A nanobody against a Gordonia pterin-4-alpha-carbinolamine dehydratase

A phenylalanine on a beta strand is the most distinctive residue of this site, sitting between a pair of aspartates and a helix rich in nonpolar side chains. The target is a putative pterin-4-alpha-carbinolamine dehydratase from Gordonia, possibly one domain of it. Structures and binding effects here are all computed, and none comes from experiment.

Target sequence: MMGDGSSTAGWTATPGGLVARFRTRTMVRGLEFVTRVVAAAEAANHHPDIDFRYGSVVLTLITHDAGDEITELDHRLAREISTIASGLDLLS

Starting nanobody: QVKLQESGGGLVQPGESLTLSCAVSVRVDSNFILGWYRQAPGKQREMVASILSNGSAAYLDSVKGRFTVSRDNTKNTVKLQMNSLKPEDTAIYYCNALEFRGRRAYLYWGQGTQVTVSS

The two are predicted to dock like this:
Amino acid sequence: MMGDGSSTAGWTATPGGLVARFRTRTMVRGLEFVTRVVAAAEAANHHPDIDFRYGSVVLTLITHDAGDEITELDHRLAREISTIASGLDLLS
Amino acid sequence: QVKLQESGGGLVQPGESLTLSCAVSVRVDSNFILGWYRQAPGKQREMVASILSNGSAAYLDSVKGRFTVSRDNTKNTVKLQMNSLKPEDTAIYYCNALEFRGRRAYLYWGQGTQVTVSS
Repeated sequence: MMGDGSSTAGWTATPGGLVARFRTRTMVRGLEFVTRVVAAAEAANHHPDIDFRYGSVVLTLITHDAGDEITELDHRLAREISTIASGLDLLS
Repeated sequence: QVKLQESGGGLVQPGESLTLSCAVSVRVDSNFILGWYRQAPGKQREMVASILSNGSAAYLDSVKGRFTVSRDNTKNTVKLQMNSLKPEDTAIYYCNALEFRGRRAYLYWGQGTQVTVSS
């Protein structure tokens, strides 16, 4: 299992977790994105910290039950979130 | 658990108006973003309008100028005024709420109310 700080494209492993910033540019795109992220988090029973601002969203994934470490749960959800962002044209 | 209940849907003619209302089962305050989505047959659910606690609203481009979202935190309601309705507005309309508890967000949906605009 790869838990050694490998990142999904657009995600950075930090001591505080896997972190990604998404430039949403408008409130509509931001709300669409966050809504889909929360739906995925609920389905996975694993939730990011969300810093929702006008024009950008910063997401942080960490597994508190594993002693505040990055685990495969974080990587899996990060990949899913990156797929969501791609479908909403947020990666460019 | 937060529950959302829509009302006000129905059948109307093009150019007519409808007001949708959504009752929220808990007190809504500054940590709630409330809104409306719609889903037409064979299409994905799309955001129609959302309103933040400060009254700022965001709209789907095709409804700007025709639809107005509003919220009343004392009555725990969000409303969608739909004017100049067109056949392409035909859909099930869902109320939604995005609740922030600190840095975590939770998502709630109503059961939907049908809006049909016939010719």

Numbering runs sequentially along each chain and follows no antibody scheme. That phenylalanine is target F52, on the strand D49–F52, and the helical part of the site runs from M27 to E42. The nanobody meets the helix with its framework and its binding loops, CDR1 to CDR3, while CDR1 and CDR3 also reach the strand. Every swap is in the nanobody, and each mutant is made from and compared with the template, the best design so far.

1. The first mutant combines L52D in CDR2 with R104K in CDR3. Binder L52 rests on target M27, and R104 on target H47. The pair is predicted to be very damaging, and no reliable pose emerges. Putting a carboxylate against a nonpolar methionine is a plausible cause, though the lysine may contribute.

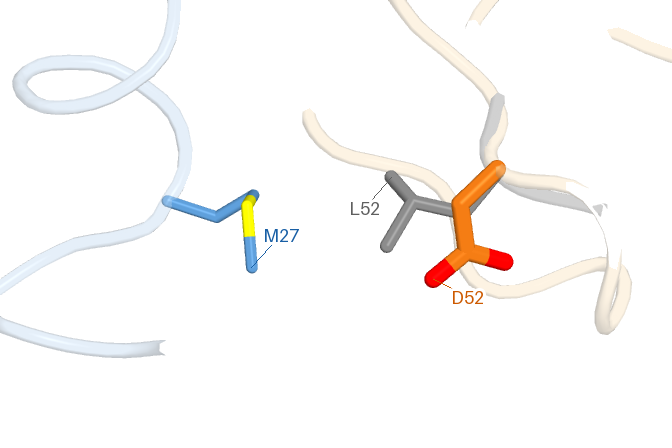
L52D near target M27, overlaid on the template's pose, with the old side chain gray, the new one orange and target residues blue. Here and below, any dashes link polar atoms that lie close in one sampled model; some don't hold up in repeat predictions, and the text doesn't count them.

2. Next come S56I in CDR2 and L98I in CDR3. Binder S56 has no consistent partner, while L98 touches target V34. This mutant is predicted to bind better and becomes the template. The pose shifts: I56 covers target M27 and V28, I98 meets target T35 and V38, and framework Y37 now hydrogen-bonds to the backbone of target T35. Extra nonpolar burial probably helps, but the credit cannot be divided.

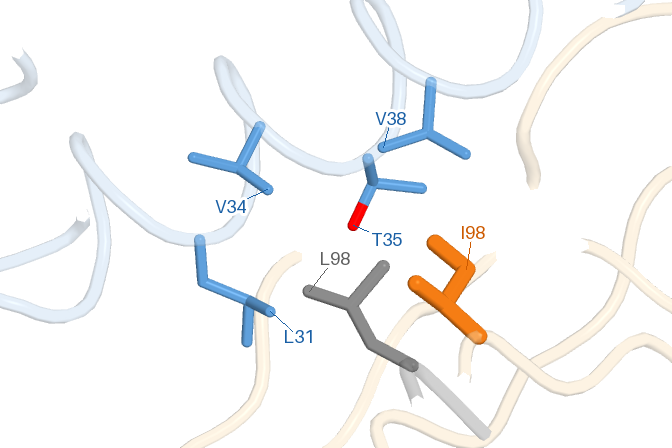
L98I beside target L31, V34, T35 and V38.

3. I33P changes CDR1 and S50H changes CDR2. Both old residues touch target L31, and S50 also contacts and hydrogen-bonds to target T35. The result scores far below the template. P33 and H50 still reach target L31, but H50 loses T35, and binder I56 leaves its patch. Histidine may be too bulky here, and proline may distort the loop.

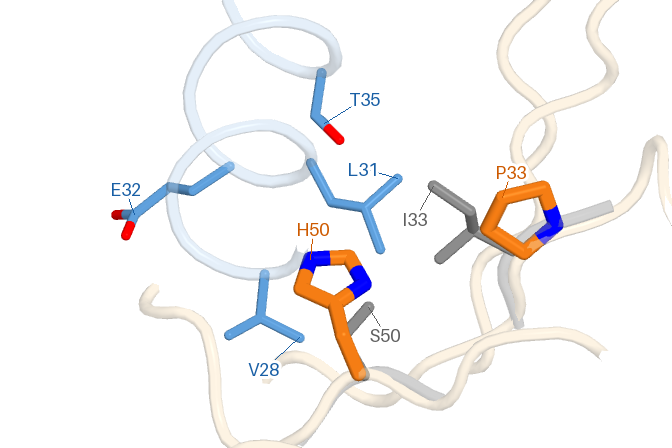
S50H and I33P with target V28, L31, E32 and T35, the old binder overlaid on the new pose.

4. R103G and L107A shorten CDR3 side chains. Binder R103 lies along target D49, I50 and D51, with a backbone-to-backbone hydrogen bond to I50 and a salt bridge to D51, although it is near the like-charged target R53. L107 touches target V38 and E42. Together the swaps are predicted to be very harmful. G103 only grazes target I50, and A107 keeps E42 but loses V38, so CDR3 probably loosens on both strand and helix.

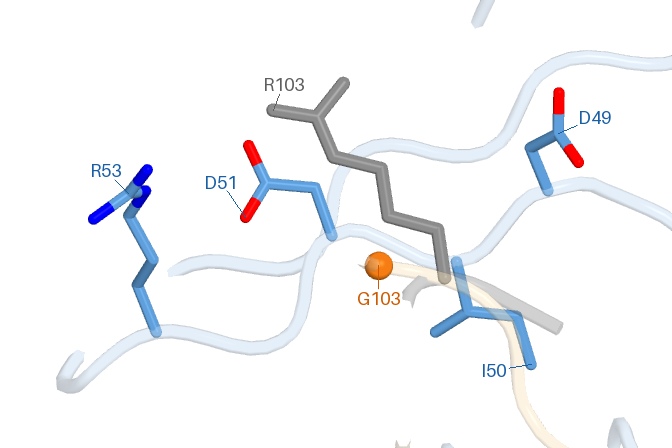
R103G beside target D49, I50, D51 and R53.

5. I98Y is paired with R104K. Binder I98 sits against target T35 and V38, and R104 against target H47. Binding is predicted to be much worse, with no dependable pose. A tyrosine ring may not fit against the helix, but R104K was also in mutant 1 and remains a suspect.

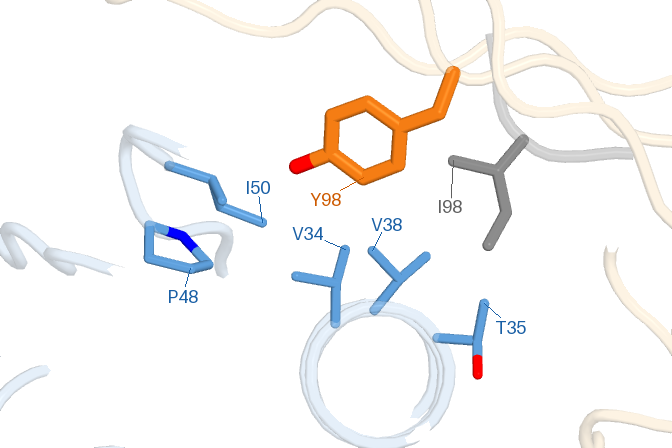
I98Y among target V34, T35, V38, P48 and I50.

6. In CDR2, I51Y and Y59E replace residues that only brush target L31 and E32, respectively. The mutant scores below the template. Neither new residue makes a lasting contact, yet the pose shifts and binder Y37 loses its hydrogen bond to target T35. The effect may be indirect, through the way CDR2 is supported.

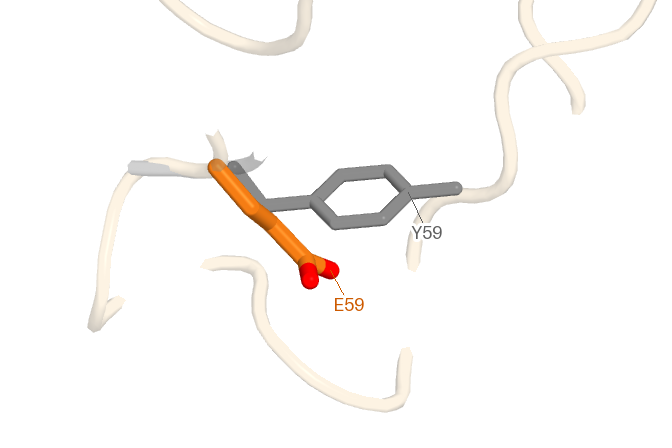
Y59E with the old binder overlaid on the new pose, and no target residue near enough to draw.

7. Y59M accompanies L107F. Binder Y59 is at the fringe of target E32, while L107 lies on target V38 and E42. This combination is predicted to be damaging. M59 finds no regular partner, and F107 keeps target V38 but trades E42 for H47 and I50. Binder S50 also loses its hydrogen bond to target T35, so the larger ring may unsettle the fit along the helix.

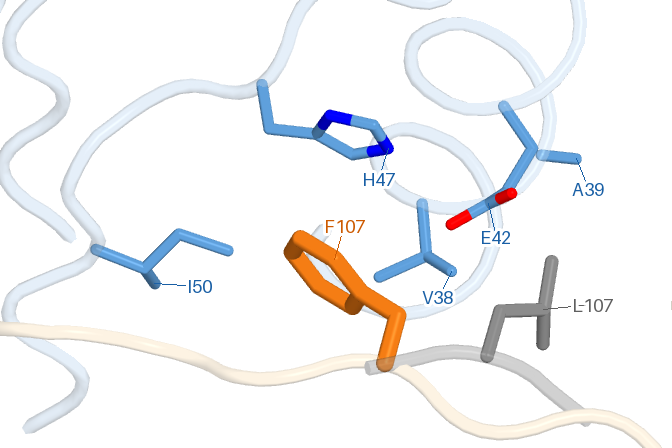
L107F with target V38, A39, E42, H47 and I50.

8. I33L and I56L exchange isoleucine for its isomer. Binder I33 touches target L31, and I56 covers target M27 and V28. The predicted binding is far worse. Both leucines keep those partners, although binder M47, I98 and F100 lose helix contacts. Moving a side-chain branch may alter the fit, but the contacts do not explain so large a drop.

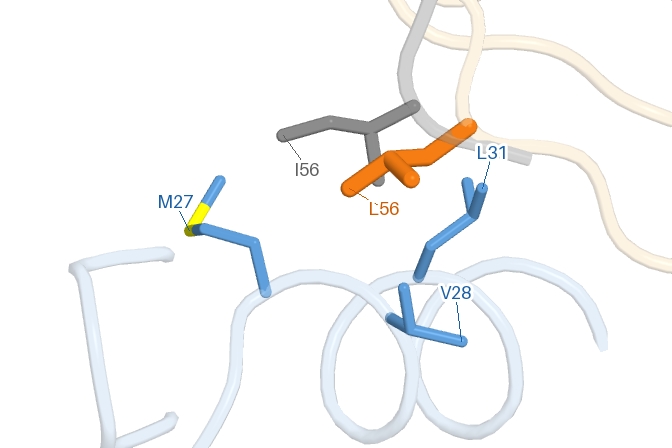
I56L beside target M27, V28 and L31.

9. S50H returns, now with F100N in CDR3. Binder S50 contacts target L31 and T35, hydrogen-bonding to the latter, and F100 lies against target V34 and I50. The swaps are predicted to be strongly damaging, and the complex has no trustworthy pose. Asparagine is a poor cover for nonpolar surface, and histidine may again crowd the helix.

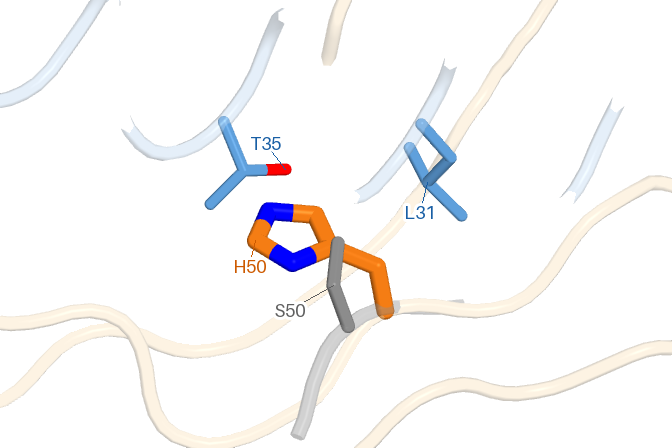
S50H next to target L31 and T35.

10. F100Y adds a hydroxyl to the ring touching target V34 and I50, while L107R replaces the leucine on target V38 and E42. This mutant falls far below the template and yields no convincing pose. Arginine could in principle pair with target E42, but burying polar groups against valine and isoleucine probably costs more.

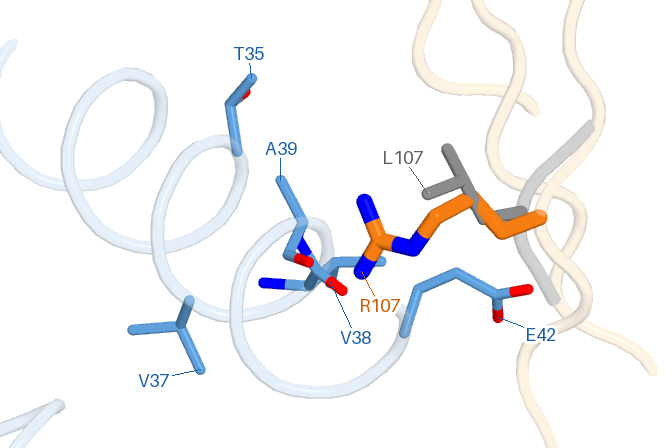
L107R overlaid on the template's pose, near target T35, V37, V38, A39 and E42.

11. R103Y is combined with L107K. Binder R103 follows the target strand and forms a salt bridge with D51, and L107 meets target V38 and E42. The prediction is for much worse binding, without a settled pose. Tyrosine may sit awkwardly on the strand, or lysine's charge may be unwelcome over target V38.

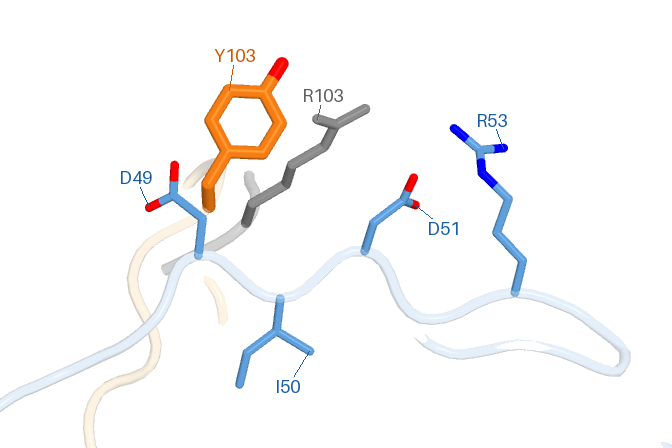
R103Y overlaid on the template's pose, beside target D49, I50, D51 and R53.

12. I33L and I98F alter the residues touching target L31 and target T35 and V38, respectively. They are predicted to be very harmful, leaving the pose undetermined. Mutant 8 carried I33L and still docked, which hints that an aromatic ring at binder position 98 is an added burden, as in mutant 5.

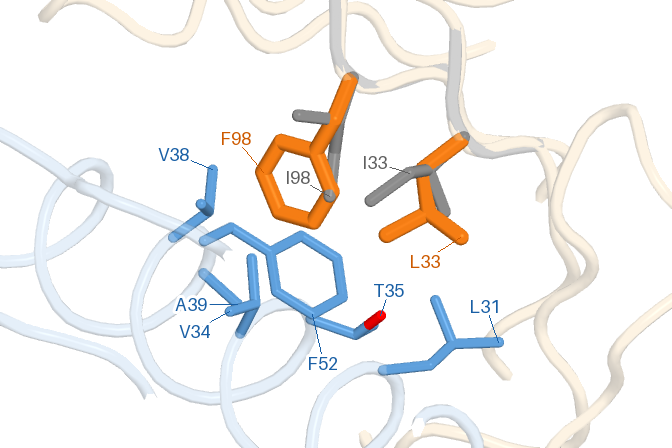
I98F and I33L overlaid on the template's pose, with target L31, V34, T35, V38, A39 and F52.

13. R103I and A105I both lie in CDR3. Binder R103 has its backbone bond to target I50 and salt bridge to D51, close to target R53, while A105 touches target V38. The pair is predicted to be advantageous and becomes the template. I103 keeps the strand packing and backbone bond, shedding both the salt bridge and the nearby like charge. I105 reaches target I50, and binder I33 and F100 gain target F52. The salt bridge is thus dispensable here, perhaps offset by better nonpolar packing.

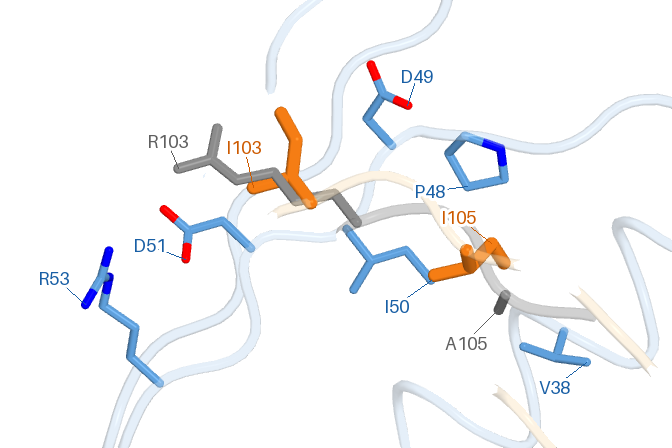
R103I and A105I with target V38, P48, D49, I50, D51 and R53.

14. S50D is tested with F100L. Binder S50 still touches target L31 and hydrogen-bonds to T35, and F100 now rests on target I50 and F52. The mutant scores far below the template, and no pose is credible. Aspartate would bury a charge beside target L31, and leucine may not fill the space the ring occupied.

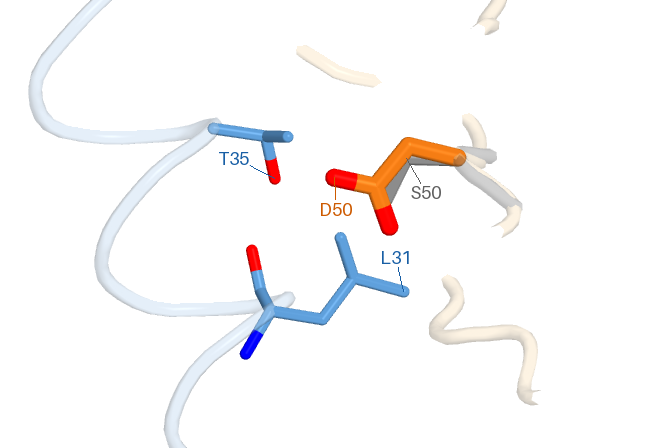
S50D overlaid on the template's pose, near target L31 and T35.

15. I103K comes with L107V. Binder I103 runs along target D49 to D51, and L107 now touches target V38 and H47. These swaps are predicted to be helpful, and the template takes both. K103 holds the backbone bond to target I50 and restores the D51 salt bridge, with no like-charge contact to R53. V107 meets target V38 and E42. Either change could underlie the gain, which comes even though binder S50 loses its hydrogen bond.

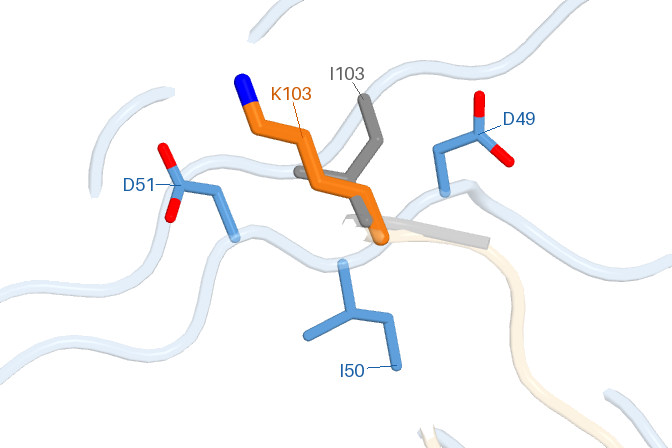
I103K beside target D49, I50 and D51.

16. S50G and I98M change residues facing the helix, where binder S50 touches target L31 and T35 and I98 touches target V38. This mutant is predicted to bind worse. G50 barely reaches the serine's partners, while M98 contacts target T35 and V38. Even a new salt bridge from binder K64 to target E32 does not compensate, perhaps because glycine leaves a gap or methionine is too flexible.

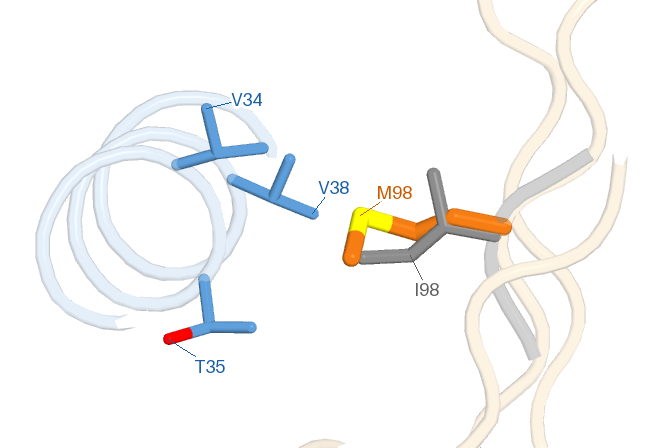
I98M beside target V34, T35 and V38.

17. L52N and V107K replace binder L52, now on target L31, and V107, on target V38 and E42. The change is predicted to be highly damaging, and no reliable complex forms in the model. Both swaps put polar groups on nonpolar surface, echoing mutants 1, 10 and 11.

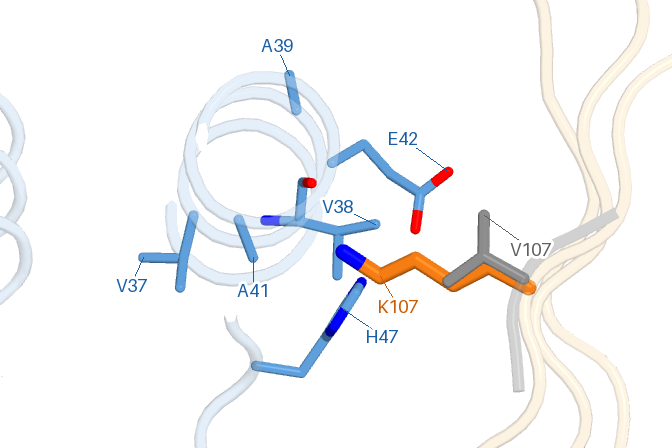
V107K overlaid on the template's pose, near target V37, V38, A39, A41, E42 and H47.

18. I56V trims the side chain on target M27 and V28, and V107H replaces the one on target V38 and E42. The mutant scores far below the template. All those partners remain, and H107 even adds a hydrogen bond to target E42. The contacts leave the loss unexplained, though poorer nonpolar burial is possible.

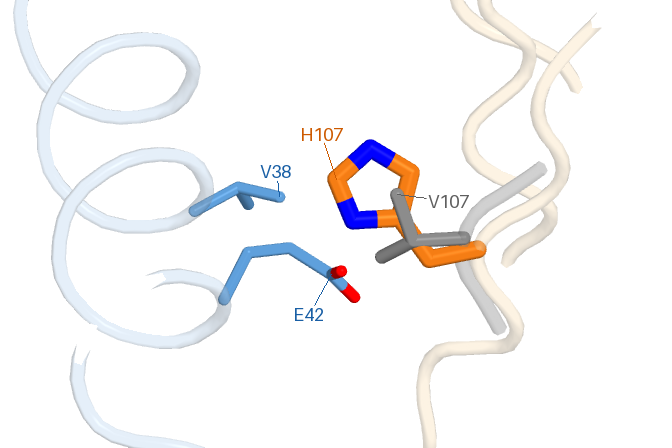
V107H next to target V38 and E42.

The best design overall is mutant 15, which carries S56I, L98I, R103K, A105I and L107V relative to the start. It is predicted to bind far better than the starting nanobody, with a confidently modelled interface.

Final nanobody: QVKLQESGGGLVQPGESLTLSCAVSVRVDSNFILGWYRQAPGKQREMVASILSNGIAAYLDSVKGRFTVSRDNTKNTVKLQMNSLKPEDTAIYYCNAIEFRGKRIYVYWGQGTQVTVSS

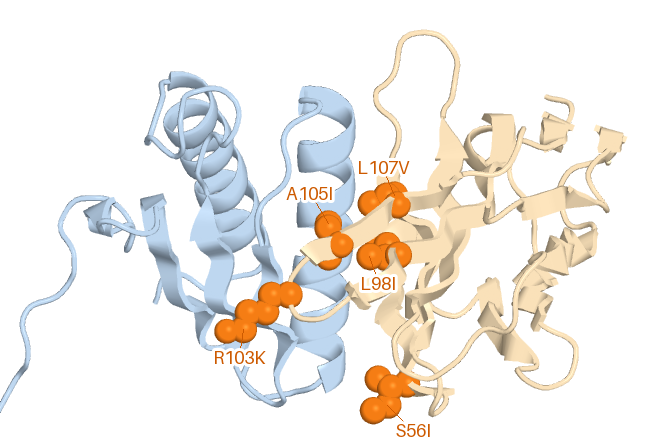
The final complex, with the target pale blue, the binder pale orange and side chains that differ from the start as orange spheres.

The predictions favor close nonpolar cover of the target helix: binder I56 on M27 and V28, binder I33 and L52 on L31, and compact, branched I98 and V107 on V38. A small serine suits binder position 50, facing target L31 and T35. From the framework, Y37 hydrogen-bonds to the backbone of target T35, and W109 to target E42.

On the strand, they favor binder F100 against target I50 and F52, with I105 also on I50. Binder position 103 pairs its backbone with target I50, using either isoleucine or, in the best design, a lysine that reaches target D51. Binder R104 adds a salt bridge to target D49.

The changes to avoid are aromatic rings at binder position 98, polar residues at 52, bulk or charge at 50, glycine or tyrosine at 103, and basic or ring-bearing residues at 107. Even conservative replacements of binder I33, I56, F100 and R104 appear only in mutants with much worse predicted binding. Since every swap came with a partner, these preferences are inferences, firmest where the same pattern recurs.